Fitting a nanobody to a bdelloid DUF2237 domain-containing protein

The chemical problem at this site was how to hold a surface made mostly of loops, where hydrophobic side chains sat among polar groups and backbone atoms that needed hydrogen-bond partners. The target was a DUF2237 domain-containing protein from Bdelloidea, and the binder was a nanobody. All structures and outcomes here were computed, and none was measured.

Target sequence: MTINGGFVLNGNQSFQNLYGTSLEMCSNSPLTGYFRNGYCATCPDDYGLHTICAQMTQEFLDYTSSQGNDLTTAHPPVFPGLKEGDKWCLCASRWFEAFQVGKAPNIFARATNSANLQQDQINSLLSKAIDMMQH

Starting nanobody: QVQLQESGGGLVEAGGSLRLSCLGSGLISSIRKMGWFRQAPGKEREFVASILTVDDATNYADSVKGRFTISRDNAKNTVYLQMSSLKPEDTAVYYCAGVIFGRGDVWGQGTQVTVSS

Predicted structure:
């Protein structure tokens, strides 16, 4: 079994991005993802649903910290701490929390996993996507 | 299939305005999202603005907020980028693009915008 970008997380399945193609890498510097493999892949044990590949803004980092989600403090070796510009696989509920108040960061739809999202959630994410599909 | 053609580029003085148009032809109902990107010489292509076809929700790069407006006219199969308060750093080739879910992007050929100081 091989795990990569949208393929073969459990053998015979692949993840799709918000554009309906294979999930692409979000970031390897910082190294993100629930599995710390650079992809916003998920599994049943990923209760936070770390599927949203977002580019950090200072506004979001400040806001989500005020809501009890401090993403700026490092906890080595498992969490590097984030700064403006970093791409990270965010917990979906935290992204939507910020979206409600107009503080959600832009996302990369090719690297955002569509699993376990309702259509209205997908539309909200697509409104903040700054990438296109590749040809 | 789907083809996109940009128009409206040109030479303009700083502080001026231009409106870019992106005319779609073919099976354009399959496009779920339209956007504008730009590429200056020696630089990577960067996001400028996007609009969803389901509800016309828009997004903008920080560098253009308040100065550029994306809109679309369904009857004419056209997406517009209204550019105001233009700066020399807005000089680039501007590309229109559309997302066809499960298939790929469609891109126009680009239109040059040059902002002189």
């Amino acid at each position: 079994m091989t795990i990569n970008g949208g393929f073969v997380l459990n053998g015979n399945q692949s993840f799709q991005n918000l554009y309906g193609t294979s999930l692409e890498m979000c970031s390897n510097s910082p190294l993100t993802g629930y599995f710390r493999n650079g992809y916003c892949a998920t599994c049943p044990d990923d209760y936070g649903l770390h599927t949203i590949c977002a580019q950090m803004t200072q506004e979001f980092l400040d806001y989500t910290s005020s809501q009890g989600n401090d993403l700026t403090t490092a906890h080595p070796p498992v969490f590097p701490g984030l700064k403006e510009g970093d791409k990270w696989c965010l917990c979906a509920s935290r992204w939507f929390e910020a979206f409600q108040v107009g503080k959600a960061p832009n996302i990369f739809a090719r690297a955002t996993n569509s699993a376990n999202l309702q259509q209205d959630q997908i539309n909200s994410l697509l409104s903040k996507a700054i990438d296109m599909m590749q040809h | 299939q789907v083809q996109l053609q940009e128009s409206g580029g040109g030479l303009v003085e700083a502080g001026g305005s231009l409106r870019l148009s992106c005319l779609g032809s073919g099976l354009i109902s399959s496009i779920r999202k339209m956007g504008w990107f730009r590429q200056a010489p020696g630089k990577e292509r960067e996001f400028v603005a996007s609009i969803l076809t389901v509800d016309d929700a828009t997004n903008y790069a920080d560098s253009v907020k308040g100065r550029f407006t994306i809109s679309r006219d369904n009857a004419k199969n056209t997406v517009y980028l209204q550019m105001s308060s233009l700066k020399p750093e807005d000089t680039a080739v501007y590309y229109c693009a559309g997302v066809i879910f499960g298939r790929g992007d469609v891109w126009g050929q680009g239109t040059q915008v040059t902002v002189s100081s």

Numbering is sequential along each chain and follows no antibody scheme. Every mutation was made in the nanobody, and each mutant was compared with the parent, meaning the best design at that point.

1. M34T+F101Y changed Met34 in CDR1, which had no steady target contact, and Phe101 in CDR3, which lay against the target's Tyr19 and Leu126. The pair ranked better and became the parent. Thr34 made no steady contact either, Tyr101 kept only Tyr19, and the binder's Gly102 lost its backbone hydrogen bond to that residue. These contacts did not explain the gain, and neither mutation could be credited alone.

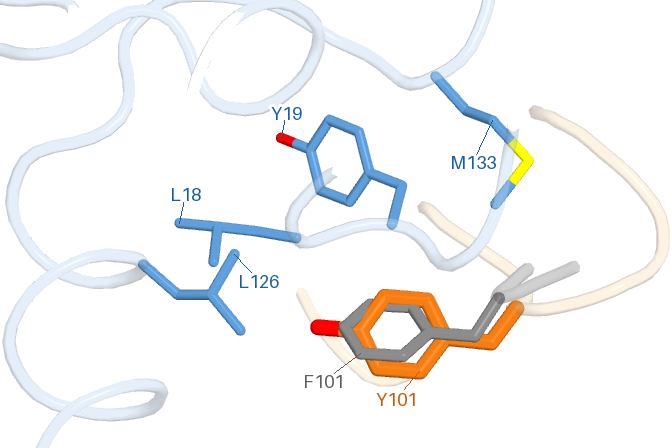
F101Y, with the old side chain in gray, the new one in orange, and target residues Leu18, Tyr19, Leu126 and Met133 in blue. Dashes in these pictures mark polar contacts in a single prediction; the text follows the consensus of the predictions, so the two can differ.

2. N59F replaced Asn59 in CDR2, which hydrogen-bonded to the target's Asn106 and rested against its Lys128. The mutant came out far behind in the prediction. It could not be placed reliably on the target, perhaps because a phenyl ring is bulkier than an amide and cannot supply that hydrogen bond.

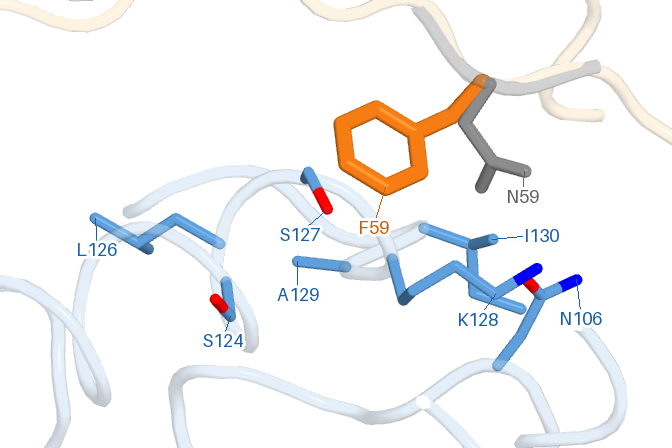
N59F laid onto the parent's pose, near target Asn106, Lys128 and Ile130.

3. D105E lengthened Asp105 in CDR3, which touched the target's Met132 and Met133 and hydrogen-bonded to the backbone of Met133 and Gln134. This was predicted to impair binding severely, and no dependable pose emerged. Since the charge was unchanged, the extra methylene probably put the carboxylate out of register with that backbone.

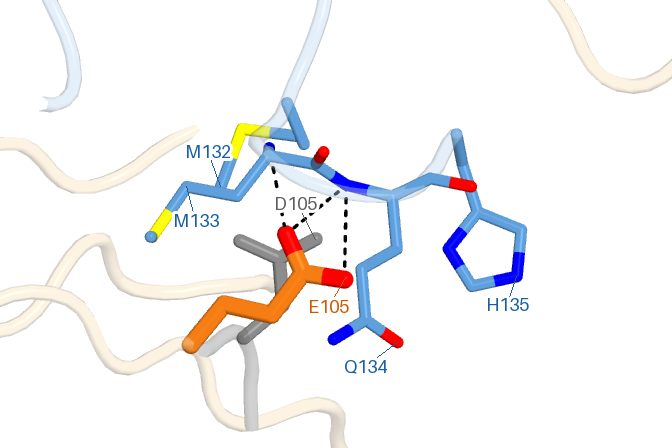
D105E beside target Met132, Met133, Gln134 and His135.

4. I100Y put an aromatic ring at Ile100 in CDR3, which only grazed the target's Met133. It ranked far worse, with no clear binding orientation. So faint a contact could not account for this, although the loop's shape may have depended on isoleucine.

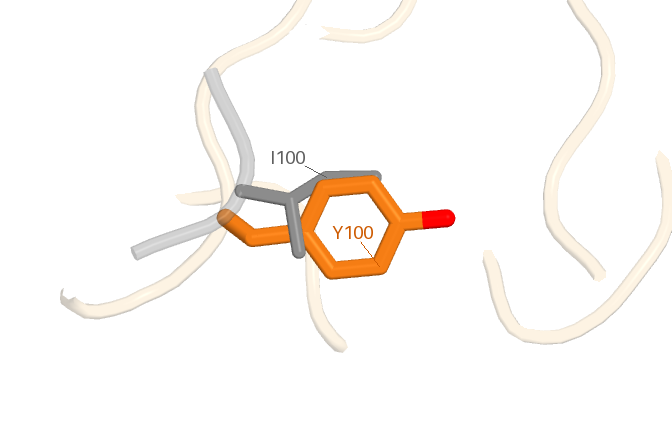
I100Y, with no target residue close enough to draw.

5. S50F enlarged Ser50 in CDR2, which lightly touched the target's Ser127 and Ala129. The change was predicted to be very harmful. The modelled complex became uncertain, plausibly because a space that suited serine had no room for a ring.

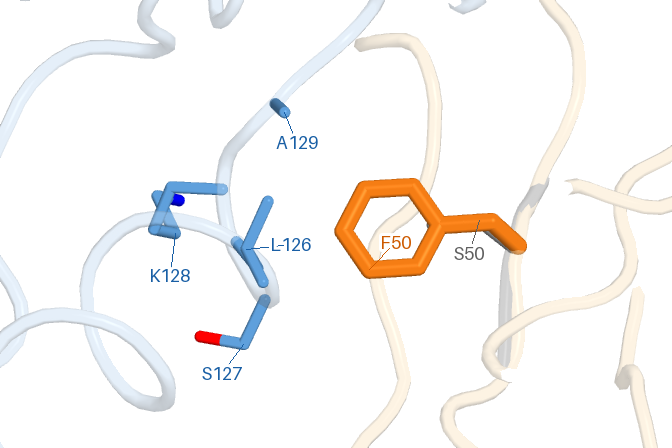
S50F laid onto the parent's pose, beside target Leu126 through Ala129.

6. D105S shortened and neutralized Asp105, the binder's partner for the target's Met132 to Gln134 stretch. The mutant fell far behind the parent in the prediction and had no trustworthy pose. A lone hydroxyl was probably a poor substitute for a carboxylate bonded to that backbone.

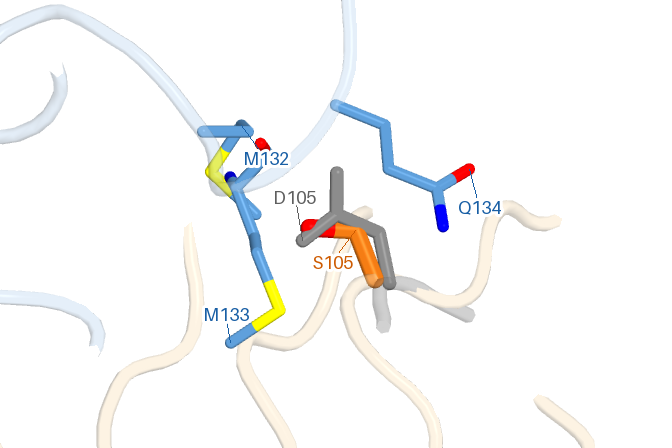
D105S laid onto the parent's pose, with target Met132, Met133 and Gln134.

7. V99I added a carbon to Val99 in CDR3, which nestled among the target's Tyr19, Met132 and Met133. It ranked worse. No reliable pose was available to inspect, but valine may already have filled this hydrophobic space.

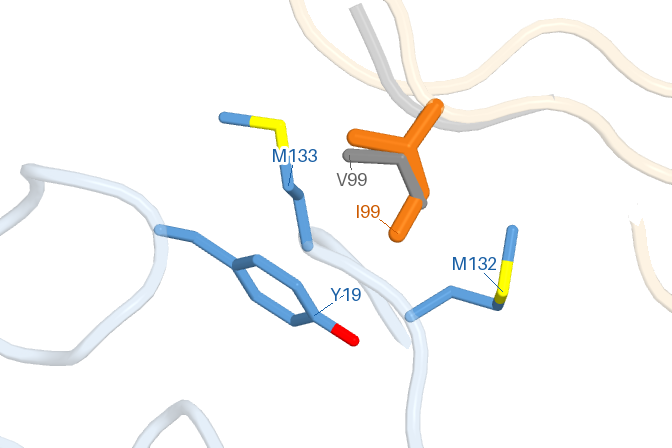
V99I among target Tyr19, Met132 and Met133.

8. R32I removed the charge of Arg32 in CDR1, which brushed the target's Gln119 and Asn123. This was predicted to improve binding and was carried forward. Ile32 had no steady target contact, but the binder's Leu52 now met target Asn123, and its Gly102 regained the backbone bond with target Tyr19. The benefit thus looked indirect, perhaps from the loops settling better without a long, charged side chain at the rim.

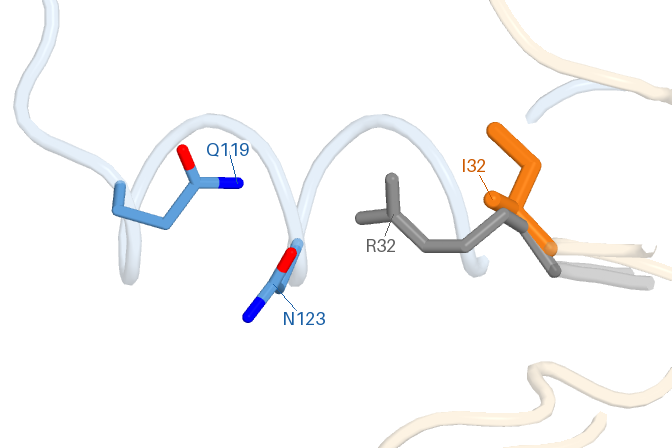
R32I near target Gln119 and Asn123.

9. N59Y+R103Y changed Asn59, the partner of target Asn106 and Lys128, along with Arg103 in CDR3, which skimmed target Met133. Together they ranked far worse. Tyr59 traded its old partners for target Ile130, while Tyr103 only brushed target Thr21 and Met133. The binder's Phe47, Leu52 and Ala97 lost their contacts with target Ile130, Asn123 and Met132, respectively. Given N59F, the ring at 59 was the likelier cause, though this pair did not isolate it.

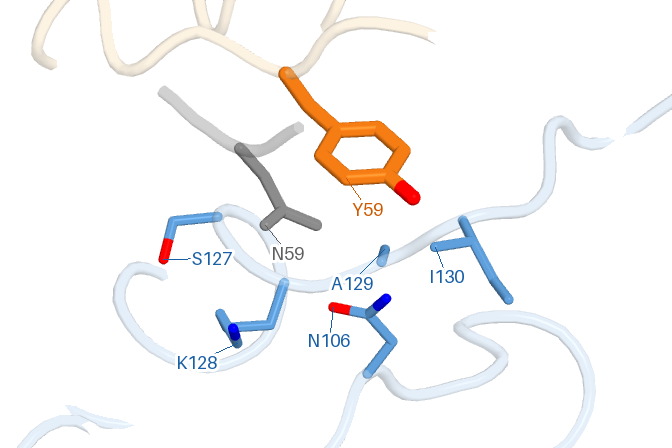
N59Y with target Asn106, Lys128 and Ile130.

10. D105S was made again, now on the parent carrying Ile32, where Asp105 still held the target's Met132 to Gln134 stretch. Once more it was predicted to be very harmful. Ser105 kept the packing and backbone bond with target Met133 but lost Met132 and Gln134, and the binder's Leu52 left target Asn123. Serine apparently did only part of aspartate's job.

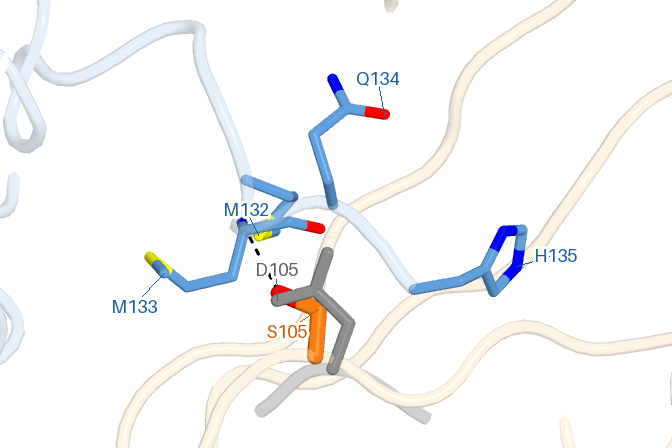
D105S alongside target Met132 through His135.

11. T34M+Y101V restored methionine at Thr34, by now in faint contact with target Met132, and replaced Tyr101, which leaned on target Tyr19 and Gly20. The prediction put this mutant far behind. Met34 had no steady contact, and Val101 only grazed target Tyr19, Gly20 and Met133. Lost aromatic packing was a reasonable explanation, but a contribution from position 34 could not be excluded.

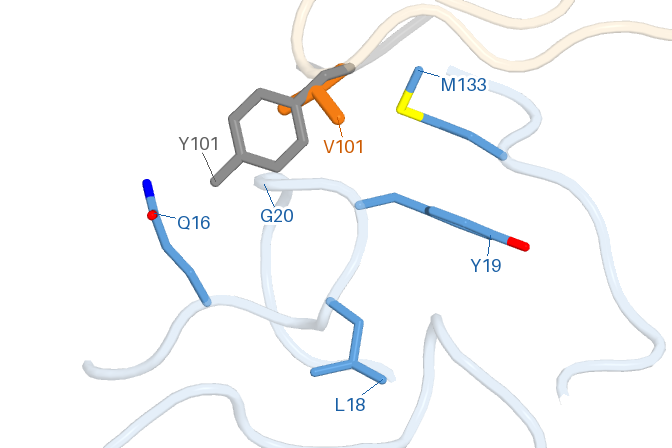
Y101V near target Tyr19, Gly20 and Met133.

12. I100S made Ile100, at the fringe of target Met133, small and polar. It ranked worse. Ser100 kept the same marginal contact, so the interface offered no explanation. As tyrosine had also fared poorly, isoleucine may have supported CDR3 itself.

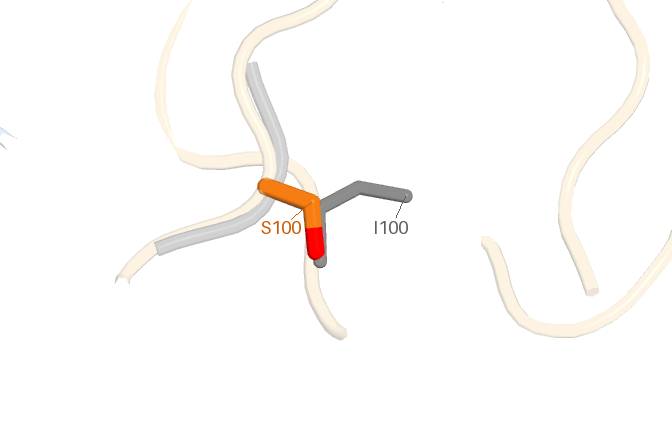
I100S, with no target residue within drawing distance.

13. R103S trimmed Arg103, which just reached target Met133. The mutation was predicted to be harmless but no help, so the parent stayed. Ser103 made the same light contact, though the binder's Leu52 lost target Asn123. Arginine's charge and length seemed dispensable here.

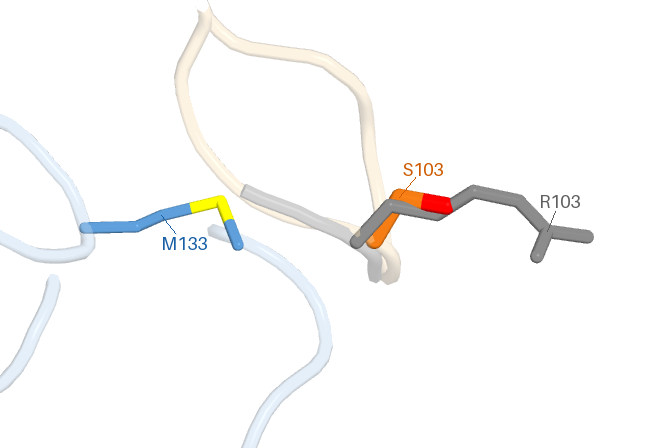
R103S next to target Met133.

14. I100V+D105P altered both Ile100, which skimmed target Met133, and Asp105, which bonded to the target's backbone at Met133 and Gln134. Predicted binding was greatly impaired. Val100 grazed target Tyr19, and Pro105 kept only target Met132. New packing by the binder's Lys33 on Met132, and by its Phe37 and Arg45 on Met133, did not compensate. Proline's inability to replace the hydrogen bonds was the likely problem, although I100V was never tested alone.

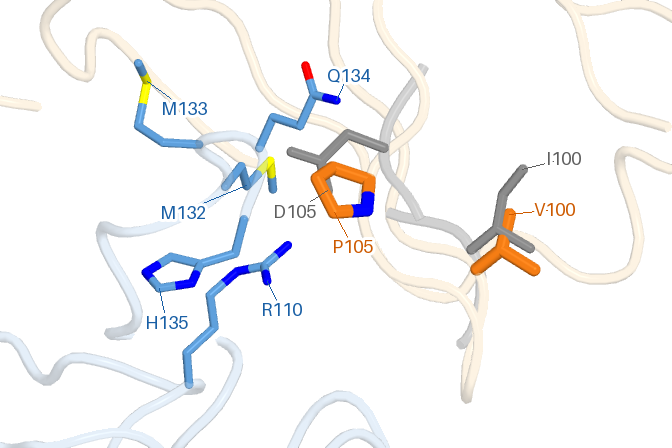
I100V+D105P with target Arg110 and Met132 through His135.

15. V54K placed a positive charge at Val54 in CDR2, which lightly touched target Asn123. This mutant came out behind in the prediction. Lys54 merely brushed target Gln119 and Asn123, so it may have added flexibility and a desolvation cost without gaining a firm partner.

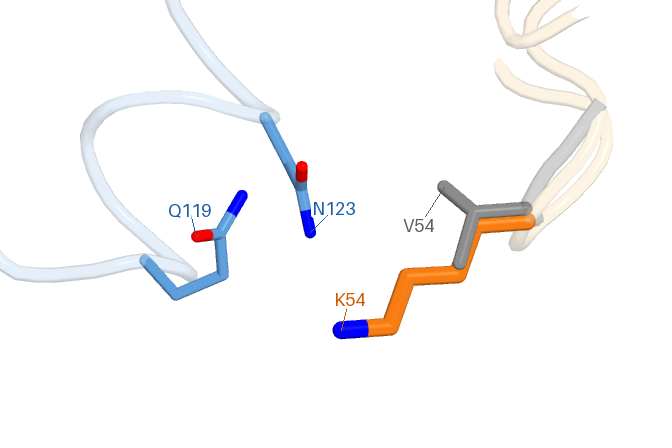
V54K near target Gln119 and Asn123.

16. R103H put an imidazole at Arg103, on the edge of target Met133. It ranked about level with the parent and was not kept. His103 retained the faint contact, while the binder's Leu52 and Asp105 lost their packing against target Asn123 and Met132, respectively. Like R103S, this suggested a tolerant position.

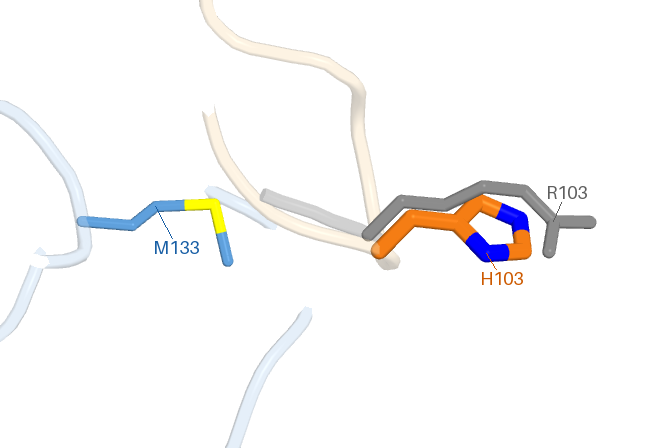
R103H beside target Met133.

17. G102K gave a side chain to Gly102 in CDR3, whose backbone hydrogen-bonded to that of target Tyr19. It came out far ahead in the prediction and became the parent. Lys102 kept the bond and added packing against target Gly20. The binder's Lys33 gained a hydrogen bond to the backbone of target Asp131, while its Ala97 lost target Met132. No salt bridge appeared, so the gain may have come from added packing and a less flexible loop.

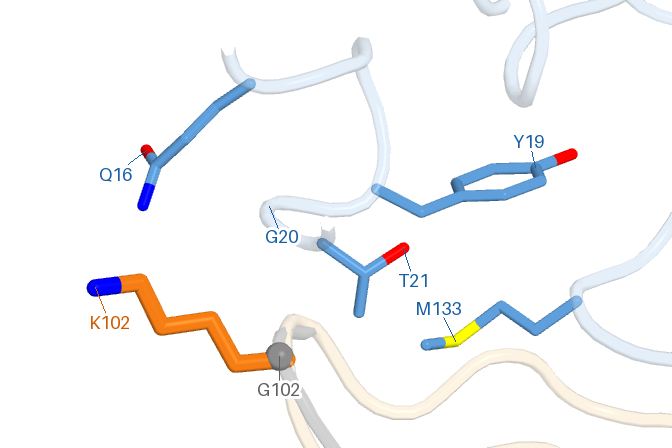
G102K with target Gln16, Tyr19, Gly20, Thr21 and Met133.

18. G104I added a branched side chain at Gly104 in CDR3, which had only glancing contact with target Met133. It ranked far worse and could not be positioned with confidence. The loop may have needed glycine's small size or backbone freedom at this point.

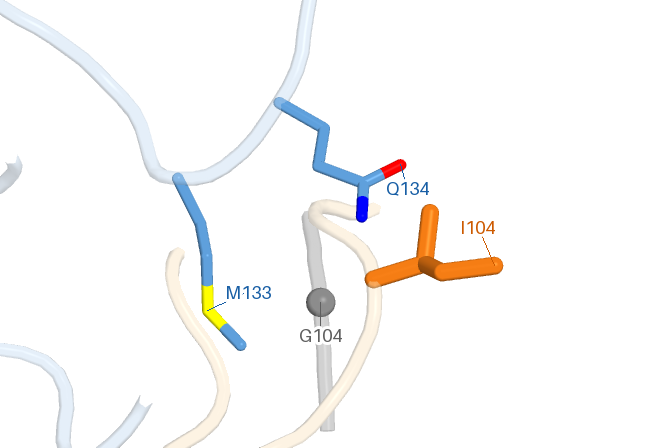
G104I near target Met133 and Gln134.

The best design overall was mutant 17, which carried R32I+M34T+F101Y+G102K. It ranked far better than the starting nanobody, and its interface was predicted with confidence.

Final nanobody: QVQLQESGGGLVEAGGSLRLSCLGSGLISSIIKTGWFRQAPGKEREFVASILTVDDATNYADSVKGRFTISRDNAKNTVYLQMSSLKPEDTAVYYCAGVIYKRGDVWGQGTQVTVSS

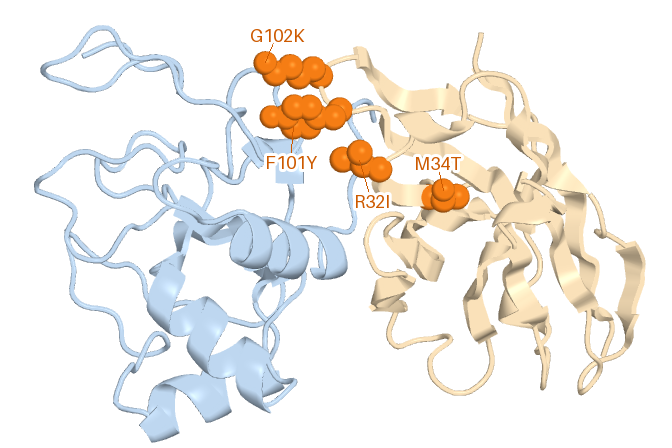
The final complex, with the target in pale blue, the binder in pale orange, and side chains that differ from the start as orange spheres.

Taken together, the predictions favored a binder that held both the target's Tyr19 loop and its C-terminal stretch. In CDR3, that meant a compact Val99 among target Tyr19, Met132 and Met133, an aromatic residue at 101 against Tyr19 and Gly20, and lysine over glycine at 102. Asp105 supplied a short carboxylate for the target backbone at Met133 and Gln134, and every mutant that replaced it ranked far worse.

Elsewhere in the final model, the binder's Lys33 hydrogen-bonded to target Tyr19 and the backbone of Ala129 and Asp131, and its Asn59 amide paired with target Asn106. Hydrophobic support came from Leu52 against target Leu126 and Ser127, framework Phe47 against target Ile130, and framework Phe37 and Trp107 against target Met132. Of these binder positions only 59 was varied, so the case for the others rested on modelled contacts alone.

The predictions disfavored aromatic rings at binder positions 50, 59 and 100, extra bulk at 99 and 104, serine at 100 and lysine at 54. They preferred isoleucine to arginine at 32 and tolerated serine or histidine at 103. Light contact did not make a position free to change, and the favored design kept Ser50, Ile100 and Gly104 even though they hardly met the target.